User: How does a small protein grip a surface where aromatic and aliphatic side chains lie among charged ones? It has to cover the greasy parts without stranding a charge away from water. The target is a TIGR03667 family PPOX class F420-dependent oxidoreductase from Chloroflexota, and the design is an 84-residue minibinder.

Target: MIDFTTKLGLRAQERLATEYVVWLITVDAHGSPQPRPVWFVWDGEAFVIYSQKTAKKLLHIARNPHVSLHFDGGPKGEDIQVFLGTAEIVENPTPTNENKAYTEKYHGGIIELGATDKSFAGEYSACIRVKPERLRSF

Starting binder: GMPKLTPSMSSEEKMRLVMDRYNELASAAAAGDGAAAKELKEYRRAMFRDMAPFFDNIDRLGLLNDAGGSSSDDEDNEELKRLQ

Predicted complex (target, then binder):
């Protein structure tokens, strides 16, 4: 269980609340790590990530649920948070336009993508939830 | 700045507009246009923030430059084709 009350835990919690993008690394069929940037919200316990149903990351997670997530560590690697855990594909997820935290965070970005909250929710209808089990930081 | 994207555009059309503008700025910056270089820096930041939801779509459509190697992900590519 991650201790968010330490100095490093508090920094991690600050970034969970403020960062726009996190890097999600999944493992492909050949065992190779596959990183990509994703939008996310922190729900107090887990990363909540929405995806198109056709995305490769969903196939990766269905086969091997072990993932990592990390934020940009700065130009000298001075601000490092790496979360390790297991991902689940959520059954009957709350759509993005009914997830208040997600809409508050990303409405502007959704408009910039040329979408509406409703059309984005229809297109990004899969949901991945990652409960981090370990935090590696410094 | 970022091209204006609308709900009537397909994902492919949106990506083409974004990448066309990126390439235009990159070419001008490489030719020594300082204003284009400044704008390119801001454009890359916006792309990173806004392209995150599109990343797997970009990858599926083969729009990333790949400087080497055959894909180790052939099994996943085959399964995605079957789901279409």
């Amino acid at each position: 269980m991650i201790d968010f009350t330490t100095k490093l835990g508090l920094r991690a919690q600050e970034r969970l609340a403020t960062e726009y993008v996190v890097w999600l690394i999944t493992v492909d069929a050949h065992g190779s790590p596959q990183p990509r940037p994703v939008w996310f919200v922190w729900d107090g316990e887990a990363f909540v990530i929405y995806s198109q149903k056709t995305a490769k990351k969903l196939l990766h997670i269905a086969r091997n649920p072990h993932v990592s997530l990390h934020f940009d560590g700065g130009p000298k690697g001075e601000d490092i948070q790496v979360f390790l855990g297991t991902a689940e594909i959520v059954e009957n997820p709350t759509p993005t336009n009914e997830n208040k935290a997600y809409t508050e965070k990303y409405h502007g970005g959704i408009i910039e993508l040329g979408a509406t909250d409703k059309s984005f929710a229809g297109e990004y209808s899969a949901c991945i939830r990652v409960k981090p089990e370990r935090l590696r930081s410094f | 700045g970022m091209p204006k994207l609308t709900p009537s555009m397909s994902s492919e059309e949106k990506m083409r507009l974004v990448m066309d503008r990126y390439n235009e700025l990159a070419s001008a910056a490489a030719a020594g246009d300082g204003a284009a270089a400044k704008e390119l820096k801001e454009y890359r930041r916006a792309m990173f923030r806004d392209m995150a939801p599109f990343f797997d779509n970009i990858d599926r459509l083969g729009l990333l430059n790949d400087a080497g190697g055959s894909s180790s992900d052939d099994e996943d590519n085959e399964e995605l084709k079957r789901l279409q």

Expert: Each variant is compared with the baseline, meaning the best design so far, and every mutation is in the binder. All structures and outcomes here are computed predictions, plausible but unverified by measurement.

User: What is the expected binding outcome of T6Y, D56K and D59Y together?

Expert: Probably diminished binding, and the variant has no reliable placement. In the baseline, D56 in helix 2 rests against target A55 and forms a salt bridge with target K57. Loop residue T6 and helix 2 residue D59 only graze target G114 and K56, respectively. Putting lysine opposite lysine is the likeliest problem, though the mutations are not separated.

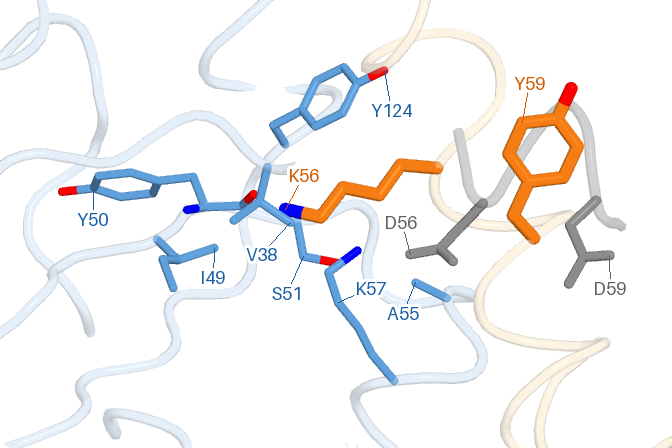
D56K and D59Y laid onto the baseline pose near target A55 and K57, with old side chains gray, new ones orange and target residues blue. Dashes in these pictures mark polar contacts in a single prediction; a bond that most other predictions lack is treated as absent in the text.

User: Does P53F lose or gain affinity relative to the baseline?

Expert: It is predicted to lose affinity. Binder P53, in helix 2, nestles among target W39, L113, F120 and Y124, and its backbone hydrogen-bonds to that tyrosine. The variant cannot be positioned confidently. Phenylalanine is hydrophobic, but presumably a poor fit for a space that suits proline's compact ring.

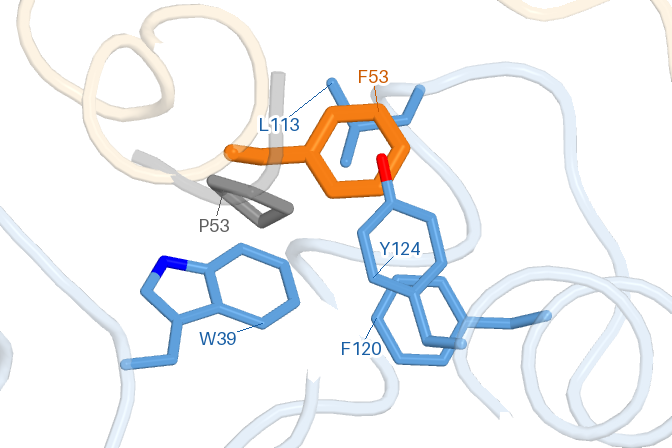
P53F with target W39, L113, F120 and Y124.

User: Do F48D, F54I and L80I make this a better binder?

Expert: No, a worse one in the prediction, with no dependable pose. In baseline helix 2, F48 lies against target W23 and P37, and F54 against target L113. Loop residue L80 meets target K56 and L59. Aspartate is costly to strip of water at a nonpolar patch, so F48D is a suspect, but either isoleucine could contribute.

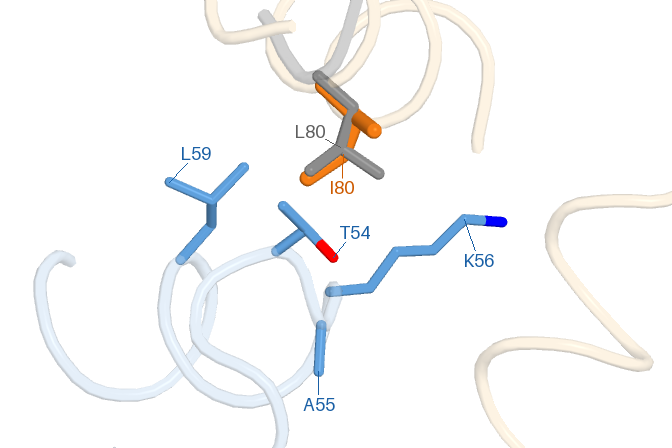
L80I with target T54, A55, K56 and L59.

User: Sort F55N into one of three bins: stronger binder, weaker binder, or no change.

Expert: Weaker binder, as modelled. F55 in binder helix 2 covers target R36 and P37. The variant's binding mode is uncertain, but a small polar amide probably cannot replace a broad ring lying against arginine and proline.

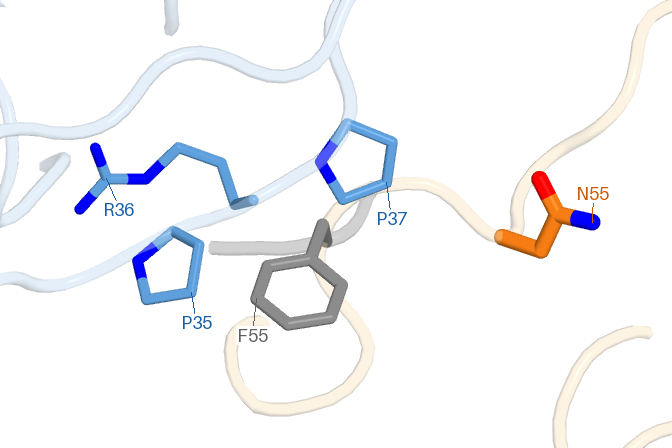
F55N overlaid on the baseline pose, beside target P35, R36 and P37.

User: Does N57Y sacrifice binding strength?

Expert: No, predicted strength is about the same. N57 in binder helix 2 only brushes target Q52, and tyrosine does likewise, so the ring seems to find little to hold. Binder F54 gains contact with target Y124 without evident benefit. The starting design remains the baseline.

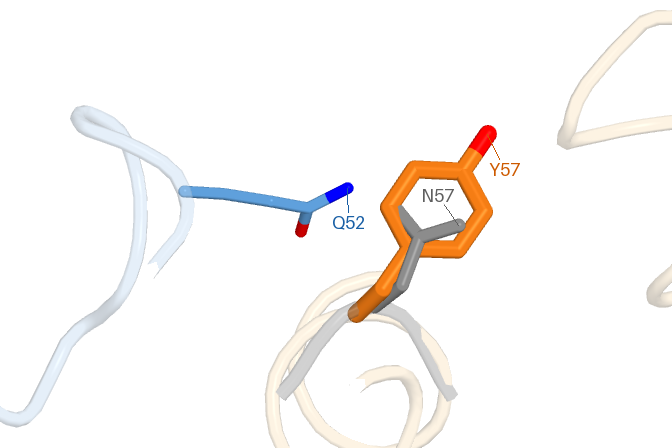
N57Y beside target Q52.

User: What outcome is expected from A52Y, F54I and D73S?

Expert: Probably diminished binding, with no clear bound arrangement. Binder A52, in helix 2, sits against target P37 and V38, where tyrosine may be too bulky. F54I reshapes the side chain facing target L113, while the loop mutation D73S removes a negative charge near target D28. That removal looks favorable in principle, but the individual effects are unresolved.

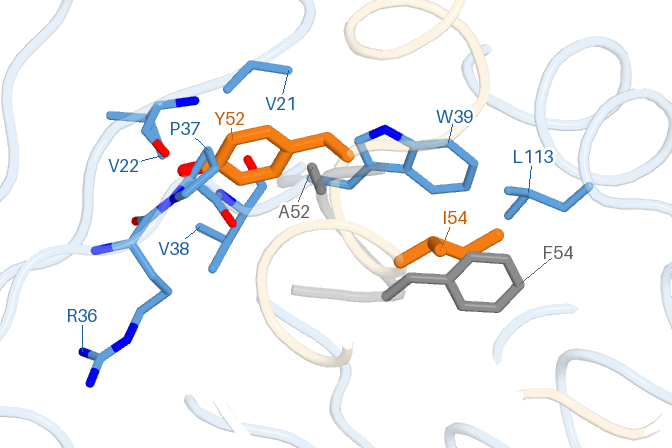
A52Y and F54I overlaid on the baseline pose, with target P37, V38, W39 and L113.

User: Does the variant with K14T and D73N lose or gain affinity?

Expert: It loses predicted affinity, and its placement is unreliable. K14 in binder helix 1 hydrogen-bonds to the backbone of target L113 and G114 and leans on that glycine. Threonine is probably too short to do the same. D73N neutralizes the charge near target D28, and its share in the result is unknown.

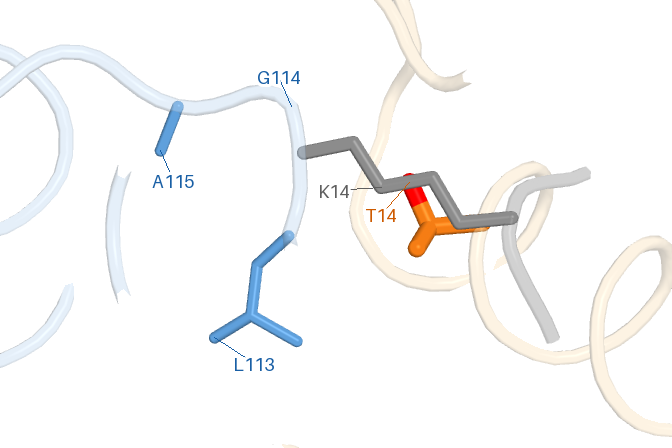
K14T with target L113, G114 and A115.

User: Do F48I and D73S make this a better binder?

Expert: Yes, they are predicted to, and both enter the baseline. Binder I48 keeps the nonpolar contact with target W23 and P37. Binder S73 drops the like-charge pairing with target D28 and makes a backbone hydrogen bond to target K56, although binder D76 now approaches that same aspartate. Better fit, altered loop contacts or both could explain the gain.

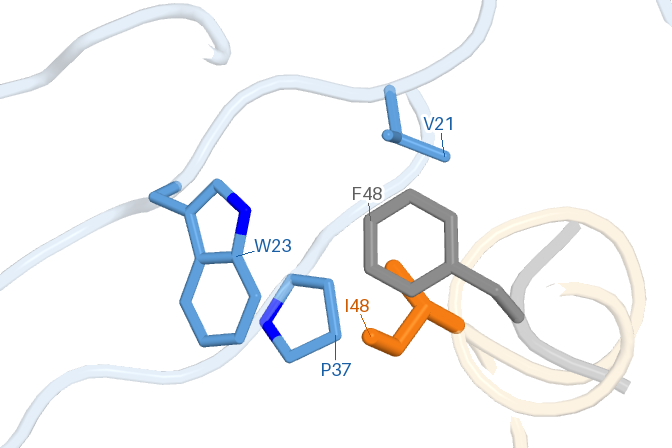
F48I with target V21, W23 and P37.

User: Where does D50F belong: stronger, weaker, or no change?

Expert: Weaker, by prediction. D50 in binder helix 2 sits near the like charge of target E112, and phenylalanine trades that for contact with target L113. However, binder I48 loses target W23 and P37, and binder R49 no longer rests on target Y20. The ring apparently gains its contact by unseating its neighbors.

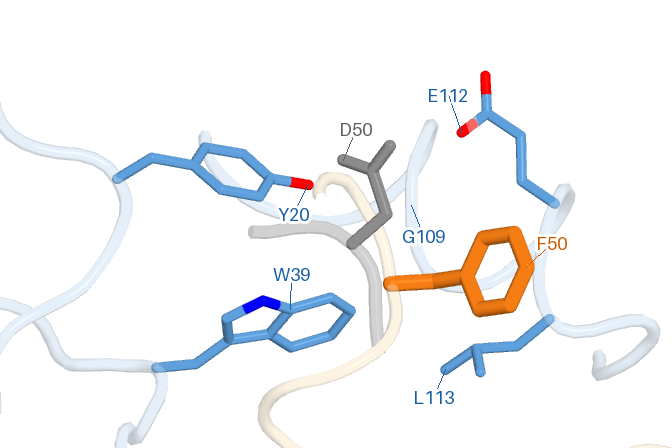
D50F with target Y20, W39, E112 and L113.

User: Does R49P sacrifice binding strength?

Expert: Yes, predicted strength falls sharply, and no trustworthy pose emerges. Binder R49 lies along target Y20, and its backbone hydrogen-bonds to target W39. Proline removes the long side chain and lacks a backbone amide hydrogen, so it may also distort this part of helix 2.

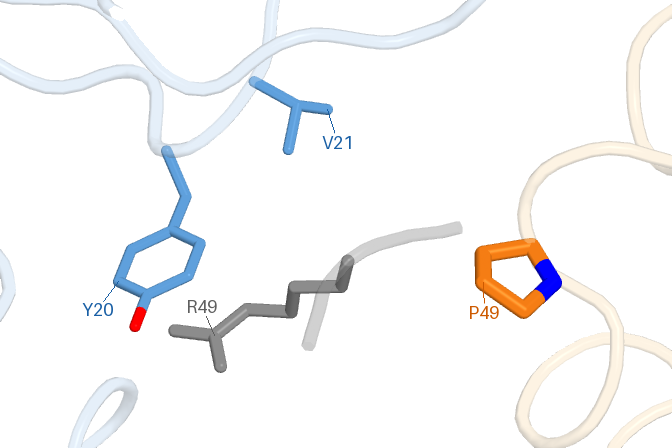
R49P overlaid on the baseline pose, near target Y20 and V21.

User: What is the expected binding outcome of N57T?

Expert: Probably improved binding, so it joins the baseline. In the design it replaces, binder N57 already hydrogen-bonds to target Q52, and threonine keeps that bond. Its less flexible side chain may present the polar group more economically, but the contacts alone do not explain the gain.

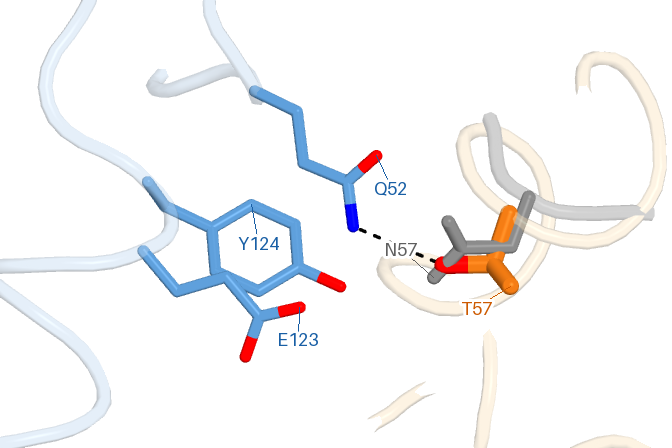
N57T with target Q52, E123 and Y124.

User: Does F54L lose or gain affinity?

Expert: It gains predicted affinity and is carried forward. Leucine touches target L113, as phenylalanine does. Elsewhere, binder E75 loses contact with target H30, and binder E79 loses a salt bridge to target R63, suggesting that these loop contacts are dispensable. Leucine may fit more comfortably in helix 2. The isoleucine variants carry other mutations, so they offer no clean comparison.

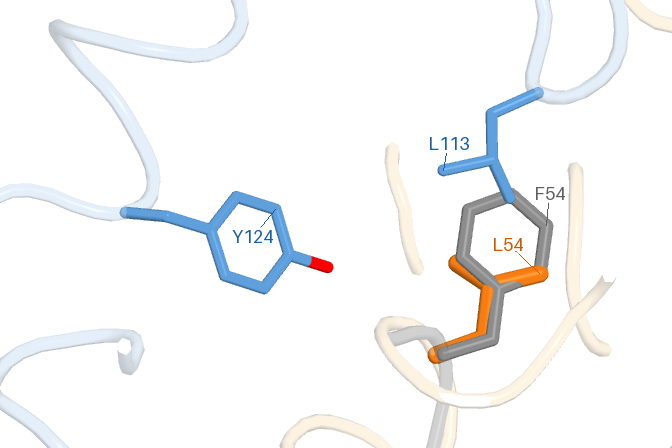
F54L with target L113 and Y124.

User: Does D56T make this a better binder?

Expert: No, a far worse one as computed, with no settled placement. In this baseline, binder D56 hydrogen-bonds to target S51 and the backbone of target Q52, contacts target Q52 and A55, and pairs with target K57. Threonine's neutral hydroxyl is unlikely to sustain that network. Together with the D56K variant, this points to a need for the carboxylate.

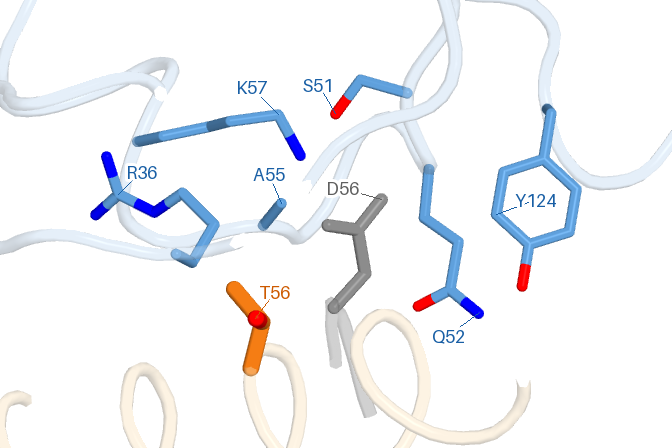
D56T overlaid on the baseline pose, with target S51, Q52, A55 and K57.

User: Sort the combination of M15A, D59E and R82V: stronger, weaker, or no change.

Expert: Stronger in the prediction, and all three enter the baseline. Binder D59 rests against target K56, whereas E59 lies against target R36 and forms a salt bridge with it. Glutamate's extra methylene plausibly supplies the reach. Binder positions 15, in helix 1, and 82, in a loop, have no persistent target contact before or after, but could contribute indirectly.

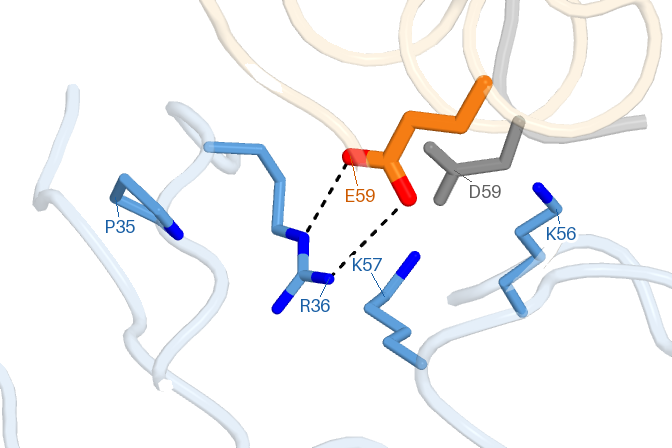
D59E with target P35, R36, K56 and K57.

User: Do P7H, D50F and P53I sacrifice binding strength?

Expert: Yes, a large loss is predicted. In the binder's opening loop, H7 replaces proline's contact with target G114 by a hydrogen bond between backbones. F50 trades charge repulsion for contact with target E112 and L113, and I53 keeps proline's partners. Binder S11 gains a hydrogen bond to target Q52, and the backbone of binder R49 gains one to target Y20.

However, binder K14 gives up target G114 while settling against target L113, and binder I48 loses target W23, as with D50F alone. The interface may be shifted out of its best fit, though no single mutation can be blamed.

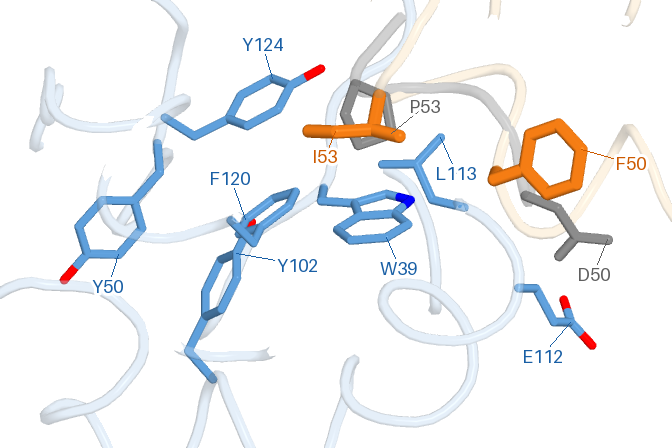
P53I and D50F with target W39, E112, L113, F120 and Y124.

User: What binding outcome is expected from T6V, E75H and L80A?

Expert: Probably unchanged binding, so the baseline stays. All three lie in binder loops. Position 6 skims target G114 with either side chain, while positions 75 and 80 have no lasting target contact in this baseline or the variant. There seems to be little to gain or lose.

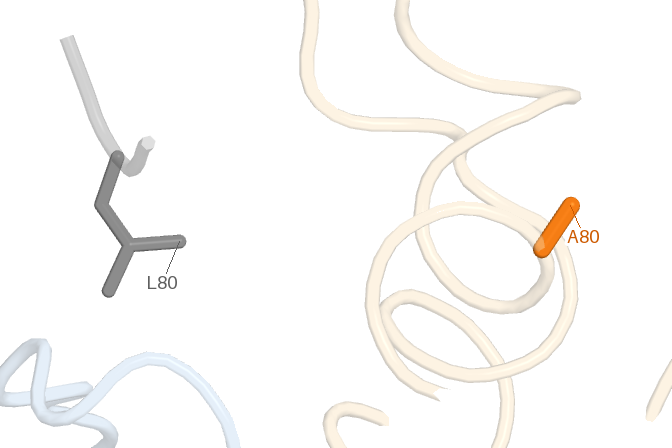
L80A with the old binder laid onto the new pose and no target residue near enough to draw.

User: Which design is best overall?

Expert: The one carrying M15A, F48I, F54L, N57T, D59E, D73S and R82V. It is predicted to bind far better than the start, and its interface is modelled with confidence.

Final binder: GMPKLTPSMSSEEKARLVMDRYNELASAAAAGDGAAAKELKEYRRAMIRDMAPLFDTIERLGLLNDAGGSSSSDEDNEELKVLQ

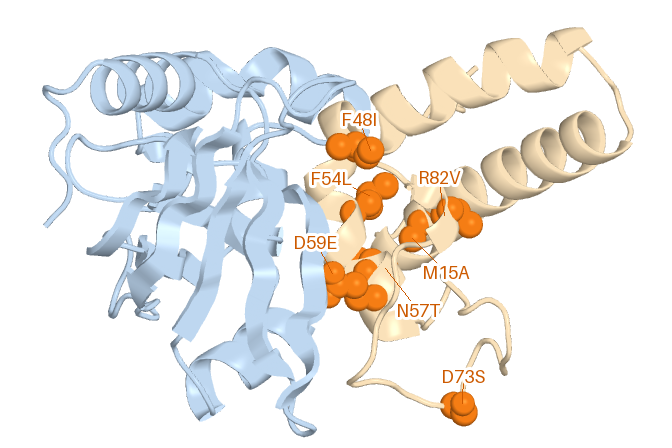
The whole final complex, with the target pale blue, the binder pale orange and side chains that differ from the start as orange spheres.

User: What does this target want from a binder?

Expert: The predictions favor an interface carried by binder helix 2, with nonpolar side chains of the right shape. I48 meets target W23 and P37, small A52 meets target P37 and V38, and P53 sits among target W39, L113, F120 and Y124. L54 adjoins target L113, and aromatic F55 covers target R36 and P37.

Around these, they favor the binder's D56 carboxylate for target S51, Q52 and K57, a small polar T57 for target Q52, and R49 along target Y20. Binder E59 pairing with target R36, and binder K14 reaching the target backbone at L113 and G114, also look useful, though that evidence comes from combined mutations.

They disfavor proline at binder position 49, phenylalanine at 50, larger side chains at 53, a small polar residue at 55 and loss of the acid at 56. Charge at 48 and bulk at 52 are suspect too. A new contact appears to be a poor bargain when it dislodges existing ones along helix 2.